The starting design is a nanobody, a single antibody domain, set against a bacterial cupin 2 conserved barrel domain-containing protein. The structures and binding effects described here are model predictions, and experiments might show something different.

Target sequence: MLEIIRIPQGKVFIKQTSAGTSEGLLSLDPGQEISGHNKPIFEELEQLRGESIIRIYEETSVIMEKKLMPGDKYTIPMNKTHTHLNPLDSPSVLMWKFHGNAMDIINLLRINYGQ

Starting nanobody: QVQLQESGGGLVAAGGSLRLSCAASGNTSGINNMGWYRQAPGKERELVASISRDGGTKYADSVKGRFTISRDNAKNTVYLAMASLKPEDTAVYYCAAAVLIGGRRSSRLSDMKLYWGQGTQVTVSS

Predicted starting complex, target first:
């Protein structure tokens, strides 16, 4: 059974969690943008439906912007603040996978937005 | 830095009650949501209950109607009243606090850090 966390910008689906890896999906409602994490952990993305724009920041400046089309993959650098934007009028769905211990990231979602 | 200290755990018979407390100290101005997790041997740590600064509560389905979370913002303390305890409730219970870094109010996860207490054992005997 997928764990579903409803957030203001859409939904986070958690498929599995562990001390070594965690994975799930992010569904962003049309036009929504959500901040990710800035922790020392690798995050891989794969766009499944719709599009995403990933922005990587140094402090308040965007230093990298990448559009993901269905089938595209992207690895978010560790320790970088980033955002996920759905530029379309339809839902955007991407798969996310953390390599390493992301349980504090997961548990922040749970305590702030969980059922 | 925030420190969380749990108390109130122990051994109790099935059907009994316990009340857990968690006091936060240190730089507490940025504390937002607080909550209780539990971890049984061989299982993942699970959210049991959470409470927002404004008093909004959420509960895991397995404890609804039996557990009550409450909060005293003046004391930076969160409580978990546990009633009708079952052997399945046996676990280490951890207090957690989501804290906004730098005291700024924000919904961004990159602006928050999760702090944990040391855990308190709850054992429910048949």
């Amino acid at each position: 059974m997928l764990e579903i966390i409803r957030i203001p910008q859409g939904k986070v689906f958690i498929k599995q969690t562990s001390a070594g890896t965690s994975e799930g999906l992010l569904s962003l409602d049309p036009g929504q943008e959500i901040s990710g994490h800035n922790k020392p952990i690798f995050e891989e993305l794969e766009q499944l439906r719709g599009e995403s724009i990933i922005r990587i920041y140094e402090e308040t400046s965007v230093i990298m912007e990448k559009k993901l089309m269905p089938g595209d993959k992207y690895t978010i650098p560790m320790n970088k603040t980033h955002t996920h934007l759905n530029p379309l009028d339809s839902p955007s769905v991407l798969m996310w996978k953390f390599h390493g211990n992301a349980m504090d990231i997961i548990n922040l979602l749970r305590i702030n937005y969980g059922q | 830095q925030v420190q969380l200290q749990e108390s109130g755990g122990g051994l109790v018979a099935a059907g009994g009650s316990l009340r857990l407390s968690c006091a936060a100290s240190g730089n507490t101005s940025g504390i937002n949501n607080m909550g209780w997790y539990r971890q049984a041997p061989g299982k993942e740590r699970e959210l049991v209950a959470s409470i927002s600064r404004d008093g909004g509560t959420k509960y895991a389905d397995s404890v609804k109607g039996r557990f009550t979370i409450s909060r005293d913002n003046a004391k930076n303390t969160v409580y978990l009243a546990m009633a009708s305890l079952k052997p399945e409730d046996t676990a280490v219970y951890y207090c957690a606090a989501a804290v906004l870094i730098g005291g700024r109010r924000s919904s961004r996860l990159s602006d928050m850090k999760l702090y944990w207490g040391q855990g308190t054992q709850v054992t429910v005997s048949s």

Numbering runs sequentially along each chain, with no antibody scheme. The nanobody sits mainly on a helix near the target's C-terminus. Its CDR3 residues Leu109, Met112 and Leu114 cover the target's Leu108, while CDR1 Asn33 and framework Tyr37 meet the target's Ile111. Framework Leu47 rests on the target's Arg110, and Trp116 hydrogen-bonds to the target's Asp104. In CDR2, Lys58 holds the target's tail. Mutations always refer to the binder, and each mutant is built on, and compared with, the best design so far.

The first mutant is A96F/A98Q/M112S, all in CDR3. Both alanines graze the target's Ile111, with Ala98 also near its Leu108 and Asn112. Met112 packs on those last two and makes a backbone hydrogen bond to the target's Lys39. The calculation strongly disfavors this mutant and finds no reliable pose. Enlarging the alanines may crowd the helix, while serine would remove nonpolar cover.

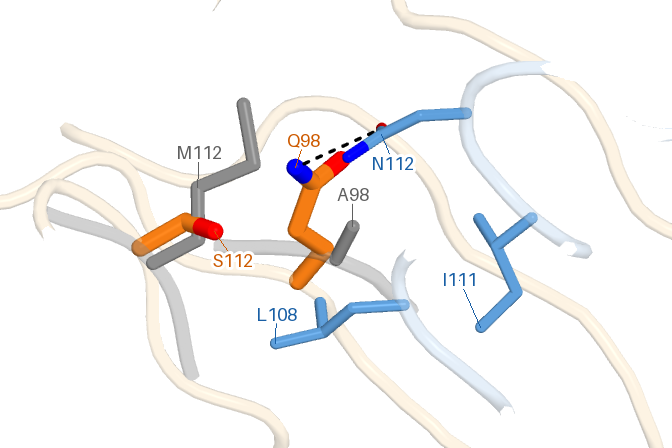
A98Q and M112S beside the target's Leu108, Ile111 and Asn112, with old side chains gray, new ones orange and target residues blue. These views use one predicted model apiece and draw its polar contacts as dashes; the text counts only contacts that most of the models share.

In N33L/Y59T/L114Y, the original Asn33 hydrogen-bonds to the backbone of the target's Ile111, Tyr59 brushes its Gln115, and Leu114 packs on its Asp104, Asn107 and Leu108. The combination is heavily disfavored, with no dependable placement. A leucine side chain cannot hydrogen-bond, and tyrosine may fit poorly at 114, but these effects cannot be separated.

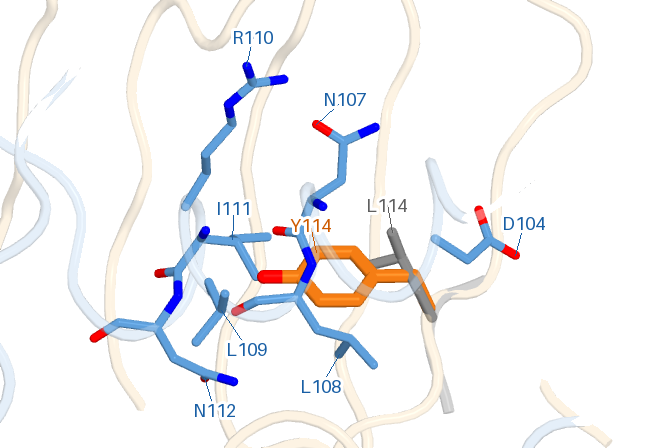
L114Y, overlaid on the earlier pose, beside the target's Asp104, Asn107 and Leu108.

Y59K/S110R/L114Q changes the same tyrosine and leucine, along with Ser110, which lies against the target's Asn38. It too is strongly disfavored and has no convincing pose. Glutamine would put a polar amide against the target's Leu108, and arginine needs much more room than serine; either could contribute.

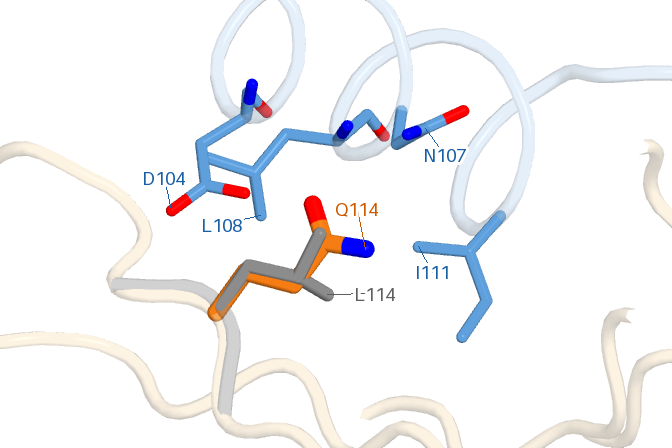
L114Q, overlaid on the earlier pose, with the target's Asp104, Asn107, Leu108 and Ile111.

Next comes G35Y/K58P/L109K. Gly35 just reaches the target's Ile111, Lys58 hydrogen-bonds to the backbone of its Tyr113 and Gly114, and Leu109 packs on its Leu108 and Leu109. The calculation disfavors this by a wide margin and settles on no pose. Each mutation is plausibly costly: tyrosine adds bulk, proline removes a hydrogen-bond donor, and lysine brings charge to a greasy patch.

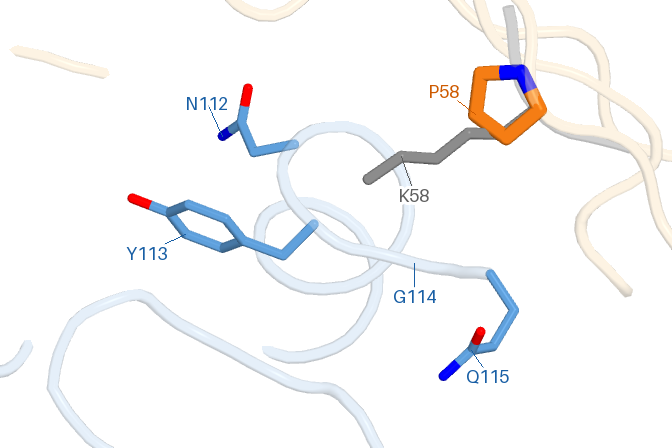
K58P, overlaid on the earlier pose, near the target's Asn112, Tyr113, Gly114 and Gln115.

Y59F/L109V removes the hydroxyl from Tyr59, at the fringe by the target's Gln115, and shortens the binder's Leu109, which lies on the two helix leucines. The calculation is about indifferent, so the starting design stays. Val109 keeps both leucines and adds the target's Asn112 and Tyr113, but the binder's Met112 loses the target's Leu108. Gains and losses may cancel.

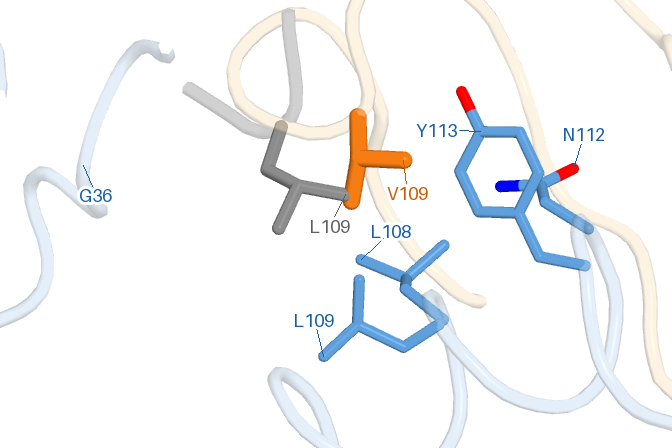
L109V among the target's Leu108, Leu109, Asn112 and Tyr113.

Y59F/A98L/S110R pairs that phenylalanine with mutations at Ala98, close to the helix, and Ser110, on the target's Asn38. The result is sharply disfavored, without a trustworthy pose. Since Phe59 is tolerated alongside Val109, suspicion falls on the larger side chains at 98 and 110.

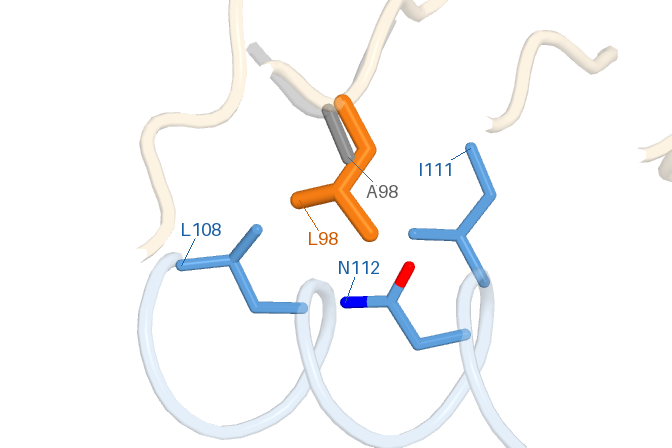
A98L, overlaid on the earlier pose, facing the target's Leu108, Ile111 and Asn112.

K58R/R108N/L109I alters Lys58 on the target's tail, Arg108 on its Ser35, and Leu109 on its helix leucines. This mutant is favored by the calculation and becomes the best design so far. Arg58 hydrogen-bonds to the backbone of the target's Asn112 and Gly114 and packs on its Tyr113. Ile109 keeps the leucine contacts, Asn108 only skims the target, and the binder's Ser107 gains a backbone hydrogen bond to the target's Tyr113. Arginine's several donors may suit the exposed carbonyls at the helix end, though credit belongs to the set.

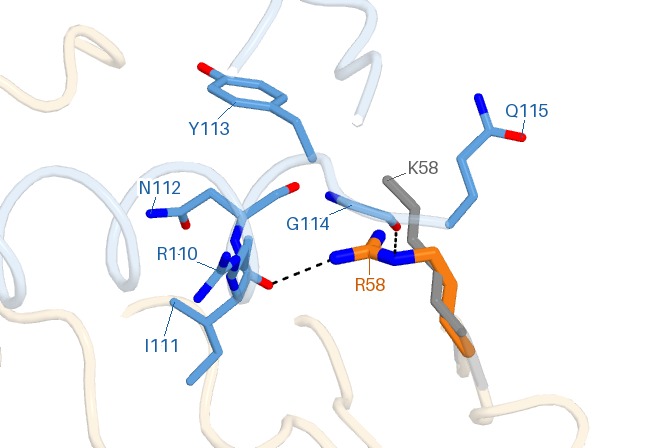
K58R beside the target's Asn112, Tyr113, Gly114 and Gln115.

R58K/A98S/N108R reverses two of those mutations, at Arg58 on the tail and Asn108 near the target's Gln9 and Ser35, and adds a hydroxyl to Ala98 beside the helix. The calculation disfavors it. Ser98 gains a hydrogen bond to the target's Asn112 and Arg108 returns to its Ser35, but Lys58 packs on the tail without hydrogen bonds. Losing those may outweigh the new one.

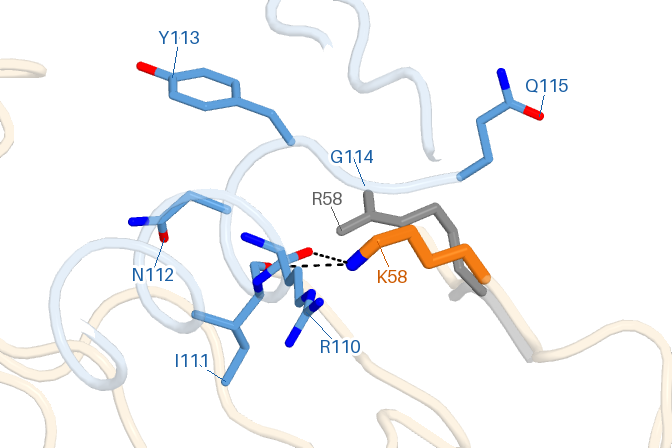
R58K near the target's Asn112, Tyr113, Gly114 and Gln115.

N33Y/S110Y replaces Asn33, bonded to the target's Ile111 backbone, and Ser110, now lightly touching its Ser35 and Gly36. The pair is strongly disfavored, and no credible pose emerges. A large ring may be unable to reproduce asparagine's short-range bond, or to settle comfortably at 110.

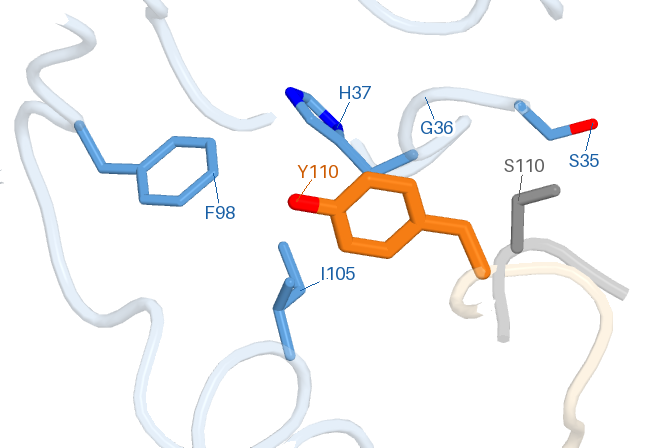
S110Y with the target's Ser35, Gly36, His37, Phe98 and Ile105.

In S50M/R58F, both in CDR2, the outgoing Ser50 grazes the target's Ile111 and Arg58 bonds to the backbone around the helix end. The calculation comes down heavily against this mutant, leaving its placement uncertain. Phenylalanine offers those carbonyls no donor, and methionine may crowd the isoleucine.

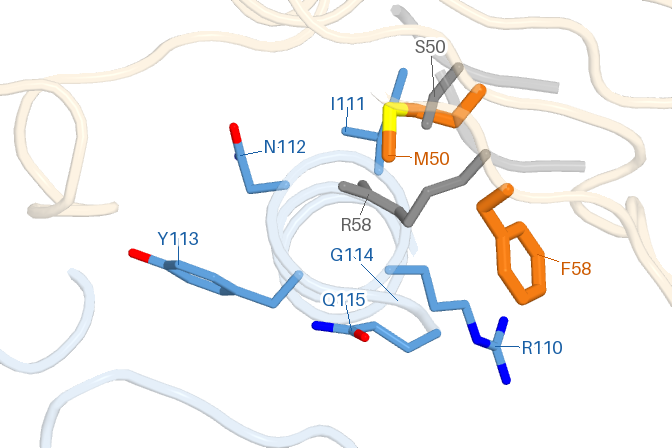
R58F and S50M near the target's Arg110 through Gln115.

S50F/A98V enlarges two small residues that both lie just within reach of the target's Ile111. It is disfavored by a large margin, again with no reliable pose. Light contact need not mean spare room: these short side chains may be what lets the helix approach.

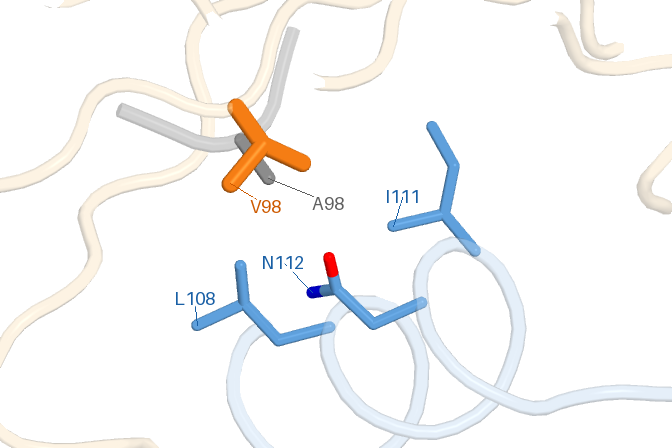
A98V facing the target's Leu108, Ile111 and Asn112.

S110A/M112F changes Ser110, near the target's Ser35 and Gly36, and Met112, on its Leu108 and Asn112. The calculation favors the pair, and both are carried forward. Ala110 packs on the target's Ser35 and Phe112 on its Leu108. The binder's Asn32 and Asn33 gain hydrogen bonds to the target's Asn112, while Arg58 loses its bond there and its packing on the target's Tyr113. A firm ring beside a small neighbor may seat CDR3 better, letting CDR1 engage.

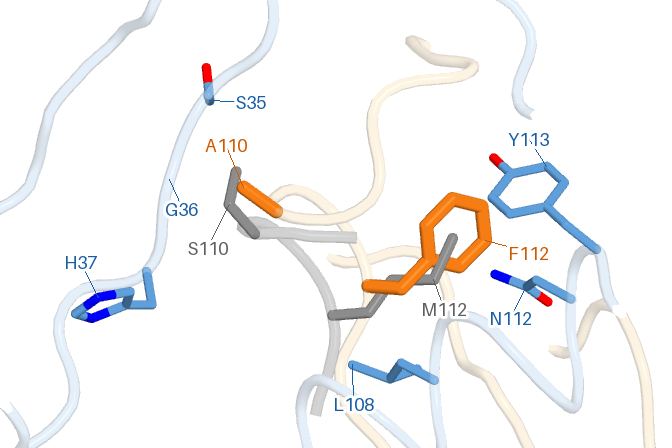
M112F and S110A with the target's Ser35, Gly36, Leu108 and Asn112.

R58N/L114Y replaces Arg58, now resting on the target's Gln115, and Leu114, still on its Asp104, Asn107 and Leu108. This is strongly disfavored and yields no dependable pose. Asparagine may be too short to reach the tail, and tyrosine may again be a poor shape for the helix face.

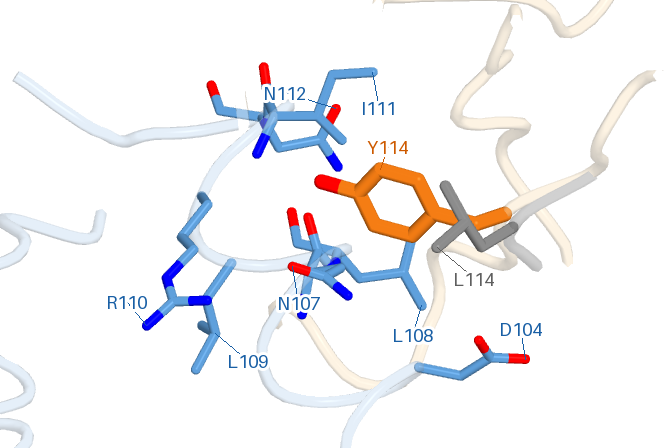
L114Y, overlaid on the earlier pose, against the target's helix from Asp104 to Asn112.

With S50I/R58Y/F112L, the residues exchanged are Ser50 near the target's Ile111, Arg58 on its Gln115 and Phe112 on its Leu108. The calculation strongly disfavors the mutant and cannot place it with confidence. Leucine keeps 112 nonpolar, so added bulk at 50 or the loss of arginine may matter more, though none is tested alone.

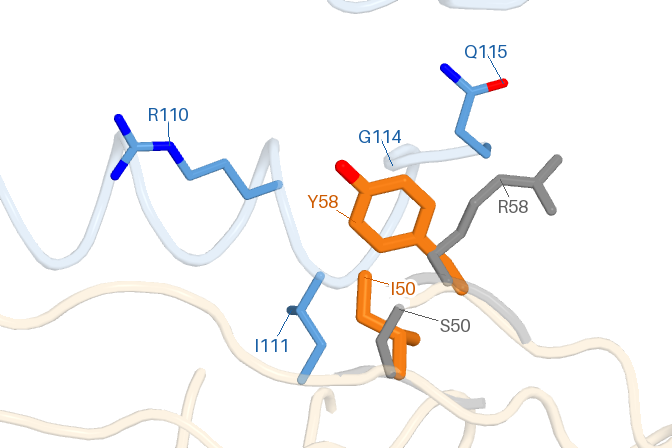
R58Y and S50I by the target's Arg110, Ile111, Gly114 and Gln115.

R58N/N108S/L114V shortens Arg58 at the tail, Leu114 on the helix, and Asn108, which now packs on the target's Ile34 and Ser35 and hydrogen-bonds to that serine's backbone and side chain. The mutant is heavily disfavored, with no convincing pose. The shorter side chains may fall short of their partners.

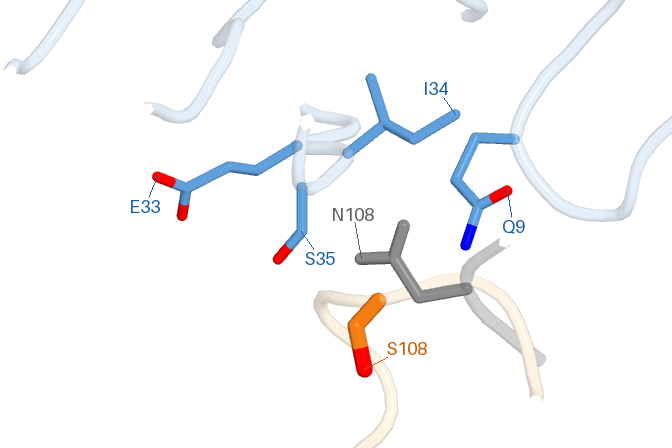
N108S beside the target's Gln9, Glu33, Ile34 and Ser35.

In N32G/L100N/S107N, the old Asn32 hydrogen-bonds to the target's Asn112, and Leu100 has no lasting target contact. Ser107 packs on the target's Pro8, bonds through its backbone to the target's Gln9 and Tyr113, and makes a further bond to that glutamine. The calculation favors this mutant, making it the best design so far. Asn107 keeps the packing and backbone bonds, while Gly32 and Asn100 make no steady contact. Since contacts are lost overall, they do not explain the gain.

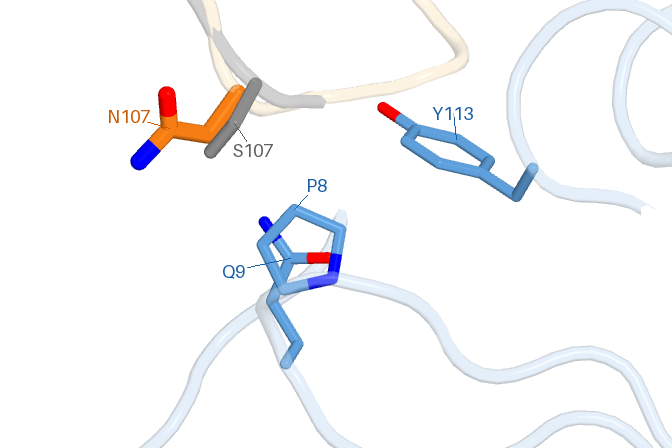
S107N with the target's Pro8, Gln9 and Tyr113.

N33Y/A110Q/L114H changes Asn33, bonded to the backbone of the target's Ile111 and Asn112, Ala110 on its Ser35, and Leu114 on its Asn107 and Leu108. It is sharply disfavored and lacks a reliable pose. Losing the asparagine's bonds and putting larger, polar groups at two packing sites could all contribute.

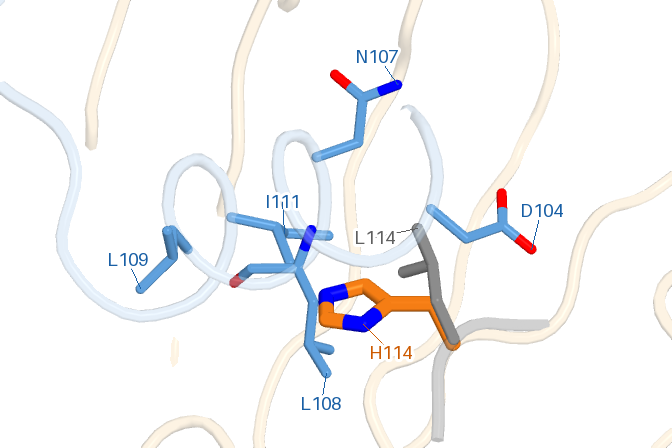
L114H, overlaid on the earlier pose, near the target's Asp104, Asn107 and Leu108.

A96L/A110W/F112W enlarges Ala96, grazing the target's Ile111, Ala110 on its Ser35, and Phe112 on its Leu108. The calculation strongly disfavors it. Leu96 packs on that isoleucine and Trp112 on that leucine, while Trp110 reaches the target's Ile34, His37, Lys39 and Ile105, hydrogen-bonding to the histidine. However, the binder's Asn33 and Tyr37 lose their bonds to the helix backbone at Asn112 and Asn107, and Tyr37 leaves the target's Ile111. The added bulk probably buys new contacts by displacing more useful ones.

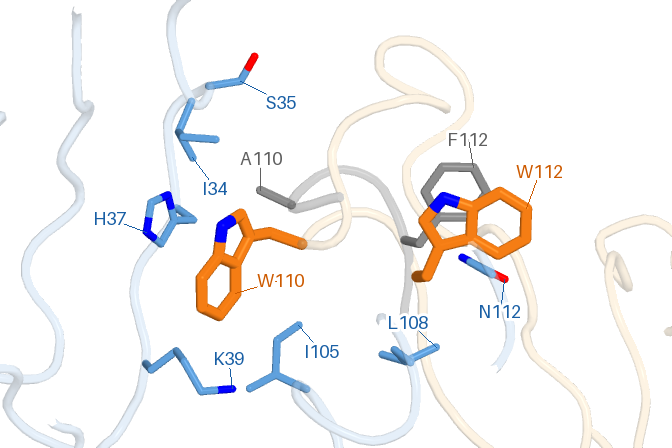
A110W and F112W among the target's Ile34, His37, Lys39, Ile105 and Leu108.

The best design overall carries N32G/K58R/L100N/S107N/R108N/L109I/S110A/M112F. The calculation favors it by a wide margin over the start, with moderate confidence in the predicted interface.

Final nanobody: QVQLQESGGGLVAAGGSLRLSCAASGNTSGIGNMGWYRQAPGKERELVASISRDGGTRYADSVKGRFTISRDNAKNTVYLAMASLKPEDTAVYYCAAAVNIGGRRSNNIADFKLYWGQGTQVTVSS

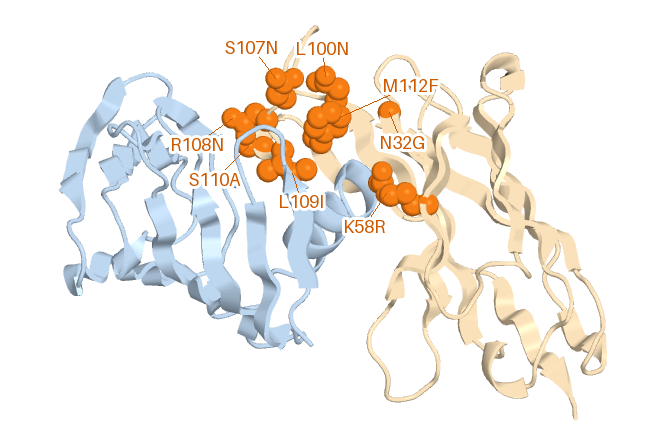
The final complex, with the target pale blue, the binder pale orange and side chains that differ from the start as orange spheres.

For this target, the predictions favor nonpolar cover on the helix leucines, supplied by the binder's Ile109, Phe112 and Leu114. Around that patch they favor hydrogen bonds to the target's backbone: Asn33 to Ile111 and Asn112, Tyr37 to Asn107, and the long, positively charged Arg58 to Gly114. The binder's Asn107 and Asn108 extend the interface to the target's Gln9 and Ser35, while framework Glu44, Leu47 and Trp116 meet the target's Thr17, Arg110 and Asp104, respectively.

The predictions also favor keeping binder positions 35, 50, 96, 98 and 110 small. They argue against replacing Asn33 or Leu114, putting a neutral residue at 58, or adding charge at 109. Because mutations come in groups, these lessons are inferences, firmest where a pattern recurs, as it does for Leu114, the basic residue at 58, and the small residues at 50, 98 and 110.